# Fitting a minibinder to an NSUN5/RCM1 domain, one side chain at a time

The surface this binder covers is made of helices and the loops beside them. It is rich in lysine and arginine, with a hydrophobic patch of leucines and phenylalanine in one area and an asparagine and a proline in another. It belongs to our target, an NSUN5/RCM1 N-terminal domain-containing protein from Bdelloidea.

Target sequence: MLYQEVYRLWQIHQKTNRSNRSLVAQSSYKNKPQLLALLSRVVQHRSLLQTIVDRSQLLERETFLANDLALILIYDQVFGTHVRGKFKGMLKRNQSSIDKCVETLLNEHGVSSVSDLLDATSSKSIVSIEIPRYVRINLLKTKAKQLRLNLKELSFKKMKNV

The starting binder, 84 residues long: GTTYIKEEEDGYDVTFAIRWEMLPNEDLPNGEESDSLVIDITLIDKDGNEYTNTYEDPDDDFTDEEIAELAAQILRAFIEFLQQ

In silico complex, binder last:
Amino acid sequence: MLYQEVYRLWQIHQKTNRSNRSLVAQSSYKNKPQLLALLSRVVQHRSLLQTIVDRSQLLERETFLANDLALILIYDQVFGTHVRGKFKGMLKRNQSSIDKCVETLLNEHGVSSVSDLLDATSSKSIVSIEIPRYVRINLLKTKAKQLRLNLKELSFKKMKNV
Amino acid sequence: GTTYIKEEEDGYDVTFAIRWEMLPNEDLPNGEESDSLVIDITLIDKDGNEYTNTYEDPDDDFTDEEIAELAAQILRAFIEFLQQ
Repeated sequence: MLYQEVYRLWQIHQKTNRSNRSLVAQSSYKNKPQLLALLSRVVQHRSLLQTIVDRSQLLERETFLANDLALILIYDQVFGTHVRGKFKGMLKRNQSSIDKCVETLLNEHGVSSVSDLLDATSSKSIVSIEIPRYVRINLLKTKAKQLRLNLKELSFKKMKNV
Repeated sequence: GTTYIKEEEDGYDVTFAIRWEMLPNEDLPNGEESDSLVIDITLIDKDGNEYTNTYEDPDDDFTDEEIAELAAQILRAFIEFLQQ
């Protein structure tokens, strides 16, 4: 549902030049912040995502997968929290090829993390308006580490299996 | 049970409520339910306005690290959405 809705809105965006926020506002998908964030990030990083799709040969193995849907799935799989739902199995069987591609790209750009790869391949022309991308990415990682420690401290557990 | 985590971010008081819940899974036939990860985020701004966002995921193979990373990403997406 999420990935197909991002795909649908992205196709409309390309055809009509309507803003991502306007398209998301009219969507029936419940989690509009999630929808907007994924759509915006895939659009922003299209060139890098296309390189990963091409070099990993994903579309050669998954012949019914649309190119733009592959870009969306690759973003979440590599830079997000991993793809879930009906596409999870497809990405899992392609994971080795994707990982090899990402490792090569890290070496080519002289970086050691996928976050740094996003930064190294991004172009931003207005620094005075935005928080530097490096700072935002570090804040996200710091918050995740704190939440992980809090989850461990509070003994968070999945519901018991009988 | 529900795990509550309180944080602060970008001038918001943040409350995460993280739980497992049996919810309908659209990937299963006939609307069968599965254990689903549920993350509720509540933000309160300096004026006392409250904003809520809920994330639901039918997958059940999360590590604690994956849950924490997901929660942080959802929080960032929610704040950016509000600040547009």

All structures and binding effects here are computed estimates, and none has been tested in an experiment.

In the starting model, the binder's first two strands lie against the hydrophobic patch around target Leu147 and Phe156. Its fourth strand runs past target Asn31, Pro33 and Arg84, and its helix touches both areas. Each variant makes one edit to the binder and is compared with the template, meaning the best design so far.

## 1. How is lysine in place of Tyr4 expected to affect binding?

Binding is likely comparable to the template's. On the binder's first strand, tyrosine and lysine alike only graze target Leu154, which may be why such different side chains are interchangeable. A few contacts disappear elsewhere, including the salt bridge from binder Asp57 to target Arg84, at no evident cost. The template keeps Tyr4.

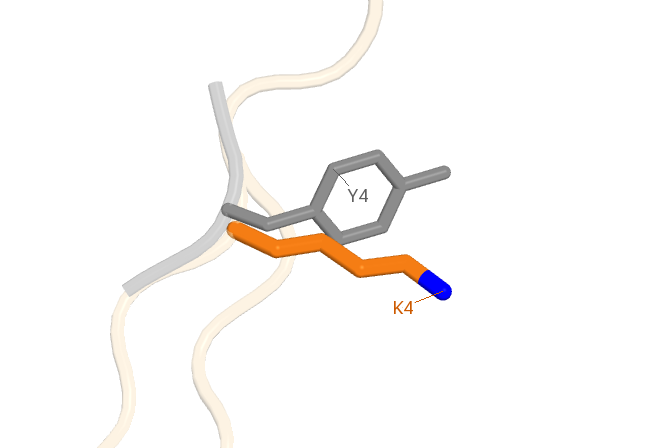
Lysine (orange) in place of binder Tyr4 (gray), with no target residue near enough to appear in the blue used for the target in close-ups. Only one of the repeated predictions is pictured each time, with dashes for its possible hydrogen bonds; the text follows the consensus of the predictions, so the two can differ.

## 2. Is leucine in place of Asp57 harmful or helpful to the complex?

Neither: the predicted effect is roughly neutral. Asp57, on the binder's fourth strand, rests against target Arg84 and forms a salt bridge with it. Leucine keeps the packing but cannot pair charges, and nearby binder Asp59 loses its own salt bridges to target Arg84 and Lys88. Either these pairs contribute little or leucine's packing makes up for them. The edit is not carried forward.

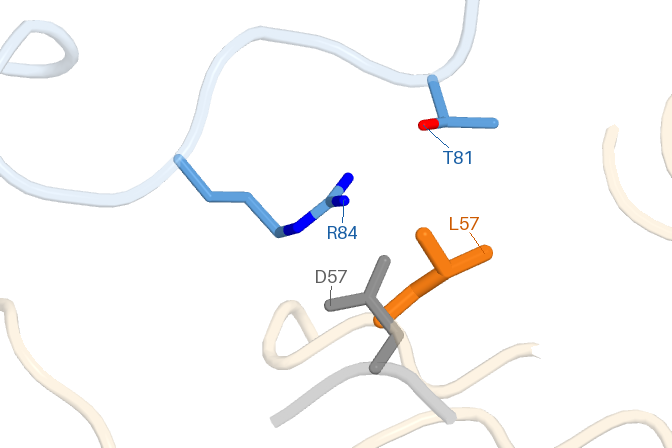
Leucine in place of binder Asp57, with target Thr81 and Arg84.

## 3. Does phenylalanine in place of Trp20 make a better or a worse binder?

A worse binder, by prediction. Trp20 extends from the binder's second strand onto Phe156 and Lys158 in a target loop. Phenylalanine is also aromatic, but offers less surface than tryptophan's double ring. The variant cannot be placed reliably on the target, so there are no new contacts to check that explanation against. Trp20 stays.

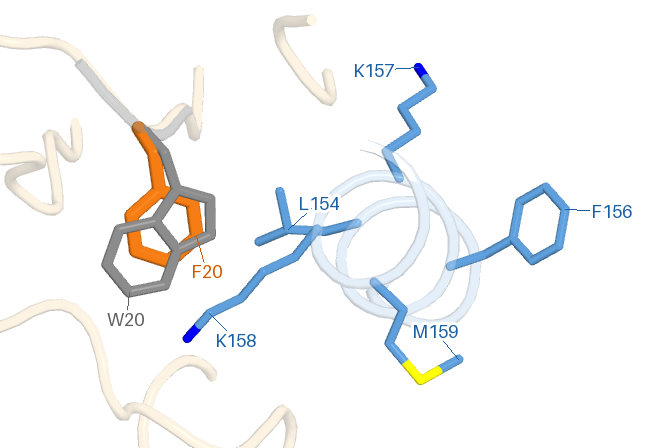
Phenylalanine in place of binder Trp20, with target residues including Phe156, Lys158 and Met159.

## 4. With serine in place of Glu7, does the binder become less sticky toward the target?

Yes, it is predicted to be less sticky. From the first strand, binder Glu7 makes a salt bridge with target Lys143 and a hydrogen bond to target Asn150. Serine is short and uncharged, so it plausibly cannot do the same job, although the variant's position on the target is too uncertain to confirm this. The template keeps Glu7.

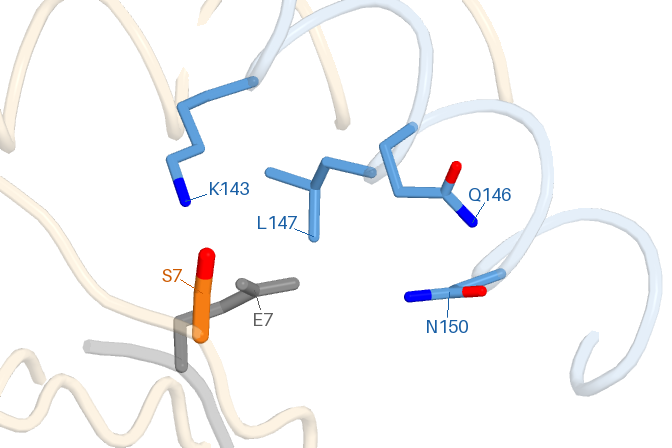
Serine in place of binder Glu7, with target Lys143, Gln146, Leu147 and Asn150.

## 5. Should we expect tyrosine in place of Glu8 to leave binding intact, or change it?

We should expect it to stay intact. Neighboring side chains on a strand point in opposite directions, and binder Glu8, unlike Glu7, hardly reaches target Lys143. The same is true of tyrosine. Elsewhere, binder Gln73 gains a hydrogen bond to target Thr81 while other contacts lapse, with little net effect. The template is unchanged.

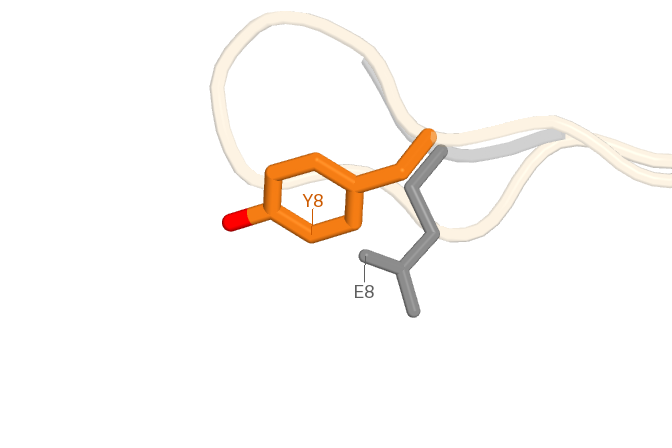
Tyrosine in place of binder Glu8, with no target residue close enough to show.

## 6. What's the verdict on glutamine in place of Asp57?

Favorable: predicted binding improves. Glutamine gives up the salt bridge with target Arg84 but still lies against that side chain, and binder Arg76 picks up a contact with target Leu140.

Removing the charge cannot be the whole explanation, since leucine does that without benefit. A neutral but polar side chain may suit this spot, able to rest along the arginine while remaining comfortable in water. The Gln57 variant becomes the template.

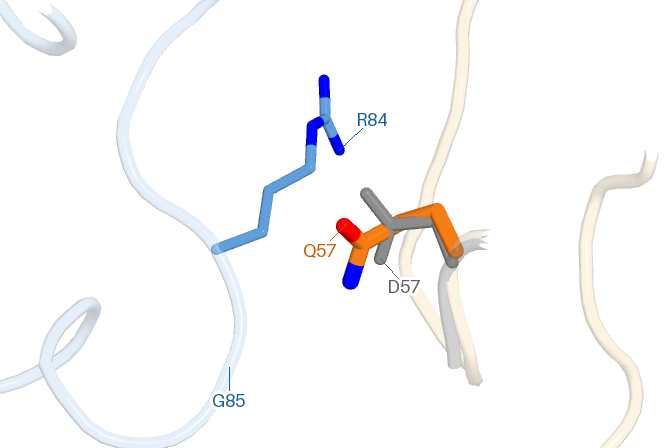
Glutamine in place of binder Asp57, with target Arg84 and Gly85.

## 7. How is glutamate in place of Trp20 expected to affect binding?

Binding is likely impaired relative to the template. Here binder Trp20 leans on target Lys158, and although glutamate could in principle pair with that lysine, it makes no lasting contact with the target. Lysine has a long hydrocarbon stem beneath its charge, and a broad ring may be the better partner for it in this geometry. The edit is dropped.

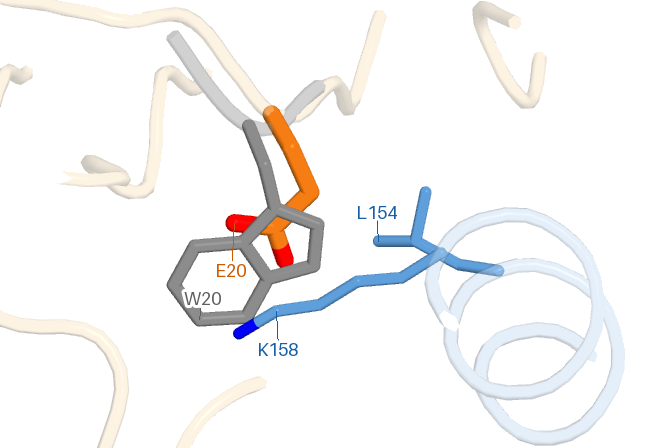
Glutamate in place of binder Trp20, with target Leu154 and Lys158.

## 8. On the Gln57 template, is phenylalanine in place of Trp20 harmful or helpful?

Harmful, and the predicted loss is large. Phenylalanine keeps the contact with target Lys158 and adds one with target Leu154. New contacts also form through binder Asp59 and Asp64, while binder Glu7 and Arg76 lose their packing against target Leu147 and Leu140, respectively.

That exchange does not explain so steep a drop. Still, phenylalanine fares worse on both templates, which suggests that tryptophan's size or shape matters beyond being aromatic. Trp20 is retained.

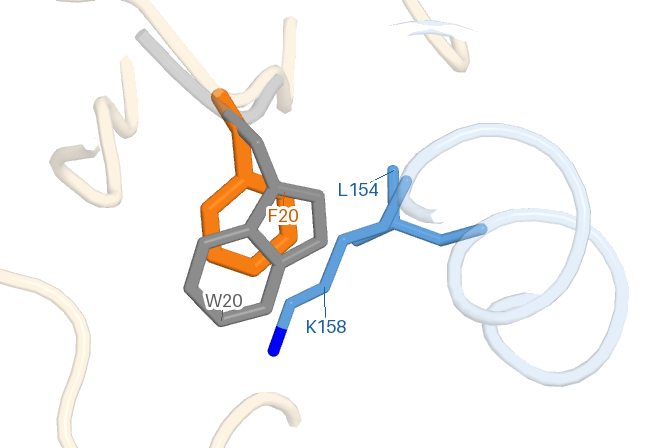
Phenylalanine in place of binder Trp20, with target Leu154 and Lys158.

## 9. Does glutamine in place of Ile74 make a better or a worse binder?

A far better binder, according to the prediction. Ile74, on the binder's helix, has no consistent contact with the target, whereas glutamine forms a hydrogen bond to target Asn31. Both side chains end in amides, which can donate and accept hydrogen bonds, so they are natural partners.

The binder also sits differently on the target, so the gain may reflect the new placement as well as the new bond. Gln74 joins Gln57 in the template.

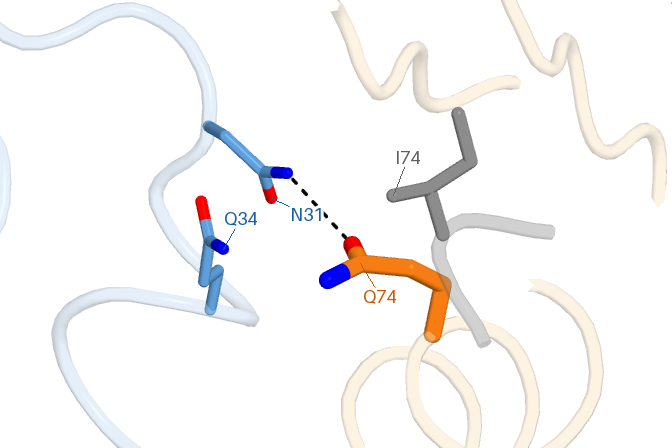
Glutamine in place of binder Ile74, with target Asn31 and Gln34.

## 10. With aspartate back in place of Gln57, does the binder become less sticky?

Yes, its modeled grip weakens. Aspartate restores the salt bridge with target Arg84, but glutamine's packing against that residue goes, and the binder shifts. An exposed charge pair must compete with water, which may be why it does not repay the loss. Glutamine is preferred over aspartate both with and without Gln74, and it stays.

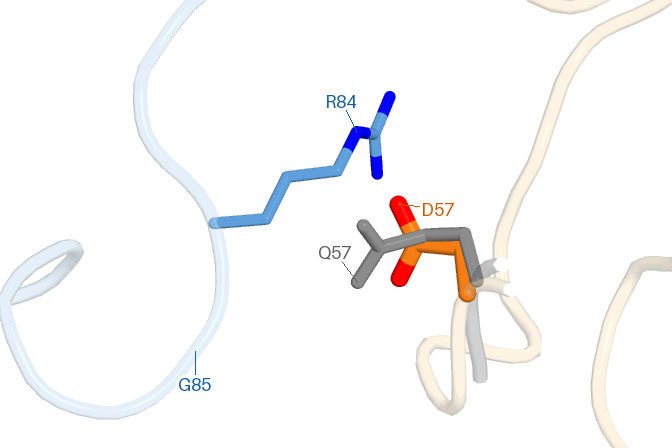
Aspartate in place of binder Gln57, with target Arg84 and Gly85.

## 11. Should we expect glutamine in place of Glu56 to leave binding intact, or change it?

The prediction leaves it essentially intact. This position is next to Gln57 on the binder's fourth strand, yet neither glutamate nor glutamine holds a contact with the target. The binder shifts somewhat, but removing a charge with no steady partner across the interface seems to matter little. The template keeps Glu56.

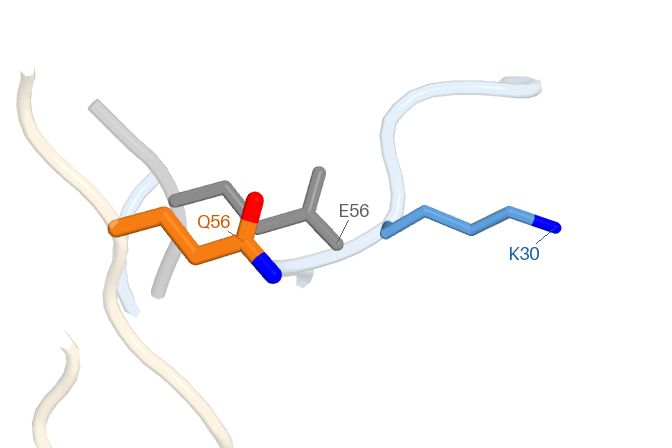
Glutamine in place of binder Glu56, with target Lys30.

## 12. What's the verdict on aspartate in place of Asn53?

Unfavorable, with weaker binding predicted. Asn53, on the binder's fourth strand, hydrogen-bonds to target Asn31 and sits against target Pro33. Aspartate keeps a bond to Asn31 but loses the proline contact as the binder shifts. A new hydrogen bond from binder Gln73 to the backbone of target Thr81 does not compensate.

The two side chains are nearly the same shape, so the likely trouble is a charge beside proline's nonpolar ring, or the loss of asparagine's hydrogen-bond donor. Asn53 stays.

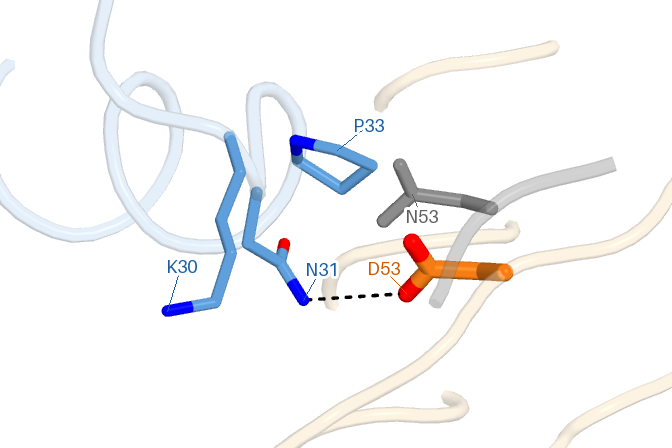
Aspartate in place of binder Asn53, with target Lys30, Asn31 and Pro33.

## 13. How is threonine in place of Leu70 expected to affect binding?

Binding is likely improved relative to the template. Leu70, on the binder's helix, presses against target Thr81, which the smaller threonine only brushes. The binder shifts and gains packing elsewhere: its Thr3 and Ile18 meet target Phe156, and its Trp20 reaches target Met159.

One reading is that less bulk on the helix lets the strands settle against the target's hydrophobic patch. Thr70 is carried into the template alongside Gln57 and Gln74.

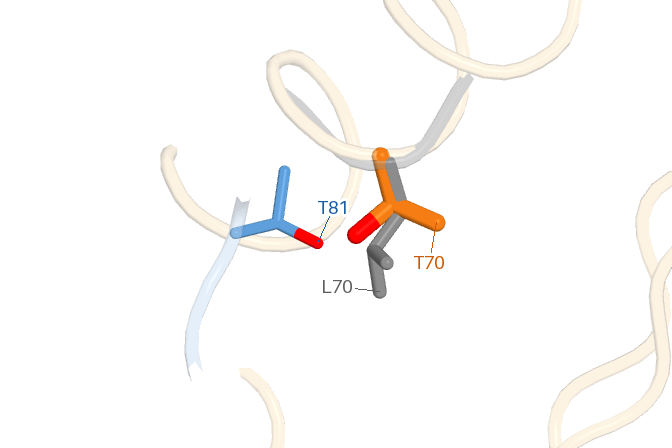
Threonine in place of binder Leu70 near target Thr81, with the old binder overlaid on the new pose.

## 14. Is tyrosine in place of Ala77 harmful or helpful to the complex?

Neither, as computed binding is about the same. Ala77, on the binder's helix, touches target Pro33, and tyrosine extends that reach to target Gln34, Ala37 and Arg41. But the binder moves: its Ile5 and Phe16 come away from target Leu151 and Leu147, and its Thr54 loses a backbone hydrogen bond to target Asn31. The local gains and the losses elsewhere appear to cancel, and Ala77 remains.

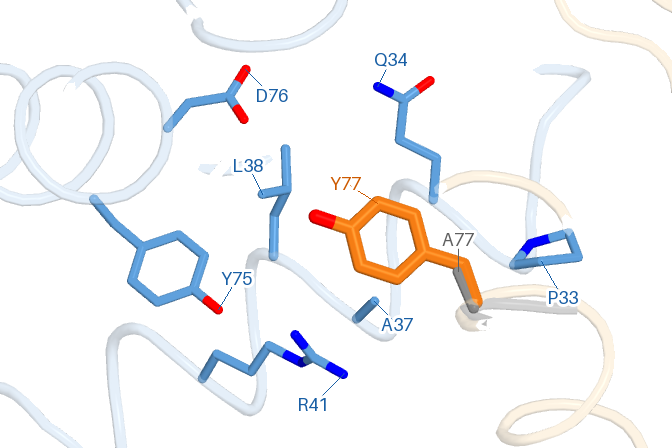
Tyrosine in place of binder Ala77 near target Pro33, Gln34, Ala37 and Arg41, with the old binder overlaid on the new pose.

## 15. Does threonine in place of Gln84 make a better or a worse binder?

Neither; predicted binding stays comparable. Gln84 is the binder's last residue and only skims target Arg21 and Leu36. Threonine hydrogen-bonds to that arginine through both its backbone and its side chain. Chain ends tend to be mobile and exposed to water, which may limit what such bonds are worth. The edit is not kept.

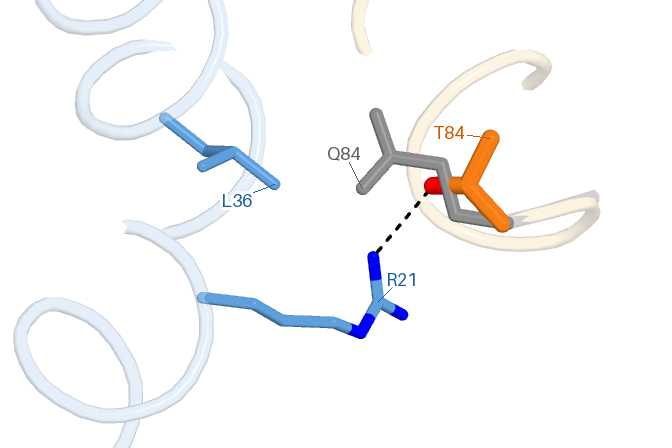
Threonine in place of binder Gln84, with target Arg21 and Leu36.

## 16. With tyrosine in place of Thr3, does the binder become less sticky?

No, it is expected to be about equally sticky. Thr3, on the binder's first strand, nestles against target Leu154 and Phe156. Tyrosine keeps only the leucine contact, though its larger surface may offset the loss. The template keeps Thr3.

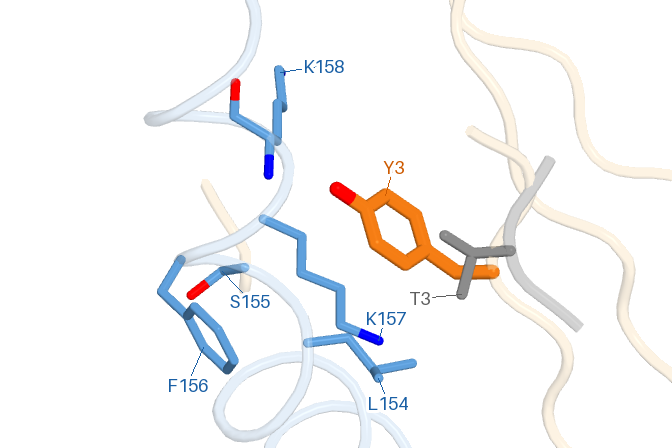
Tyrosine in place of binder Thr3, with the target stretch from Leu154 to Lys158.

## 17. Should we expect methionine in place of Glu69 to leave binding intact, or change it?

It is predicted to leave binding intact. Glu69, on the binder's helix, makes only glancing contact with target Thr81 and Ala144, while flexible, nonpolar methionine packs against both. Binder Glu8 and Ala68 gain contacts too, but binder Trp20 loses target Met159, and binder Gln73 lets go of target Thr81. It looks like an even trade, and Glu69 stays.

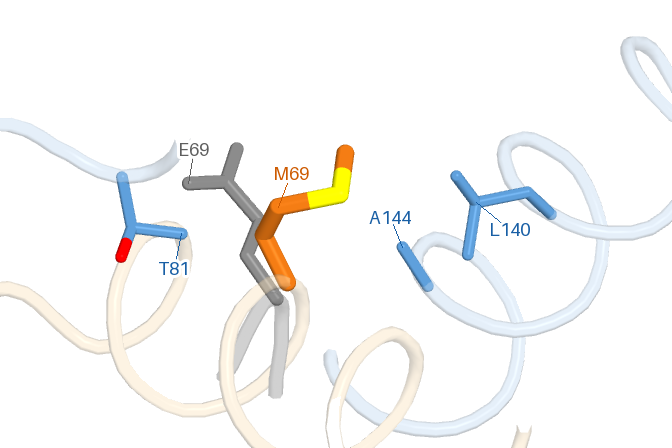
Methionine in place of binder Glu69, with target Thr81, Leu140 and Ala144.

## What does this target want from a binder?

The best design overall is variant 13, which carries glutamine in place of Asp57, threonine in place of Leu70 and glutamine in place of Ile74. It is predicted to bind far better than the starting design, and its interface is modeled with confidence.

Its sequence: GTTYIKEEEDGYDVTFAIRWEMLPNEDLPNGEESDSLVIDITLIDKDGNEYTNTYEQPDDDFTDEEIAETAAQQLRAFIEFLQQ

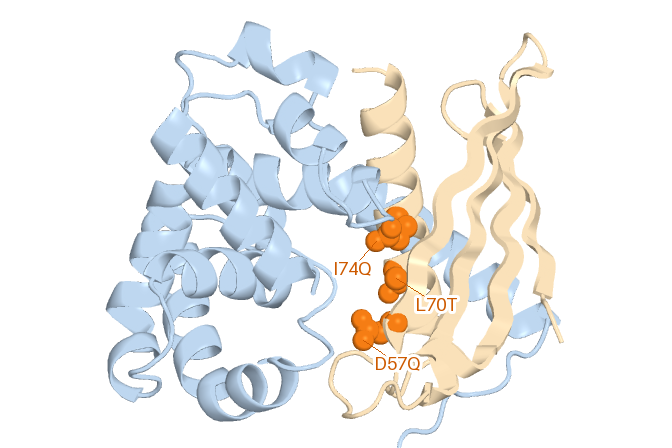
The whole final complex, with the target in pale blue, the binder in pale orange and the side chains that differ from the start as orange spheres.

Around target Asn31 and Pro33, the predictions favor neutral amides. Binder Asn53 and Gln74 both hydrogen-bond to the asparagine, while binder Ala77, Phe78 and Phe81 cover the proline. Against target Arg84, they favor glutamine at binder position 57, where leucine does no better than aspartate.

The target's hydrophobic patch is covered by binder Thr3, Ile5, Phe16, Ile18, Ile67 and Ala68, although only Thr3 is varied here. Beside it, the predictions favor tryptophan at binder position 20, against target Lys158 and Met159, over either phenylalanine or glutamate. They also prefer glutamate to serine at binder position 7, within reach of target Asn150, and threonine to leucine at position 70, perhaps because it leaves the strands room to settle.

The predictions argue against adding acidic residues simply because the target is basic: at binder positions 20, 53 and 57, an acid fares worse than the favored neutral side chain. They give little reason to add bulk at positions 3, 69 or 77, or to edit the peripheral positions 4, 8, 56 and 84 in the ways tried. What they favor is a tryptophan on the target loop, well-placed amides, and a helix whose side chains let the rest of the interface stay in contact.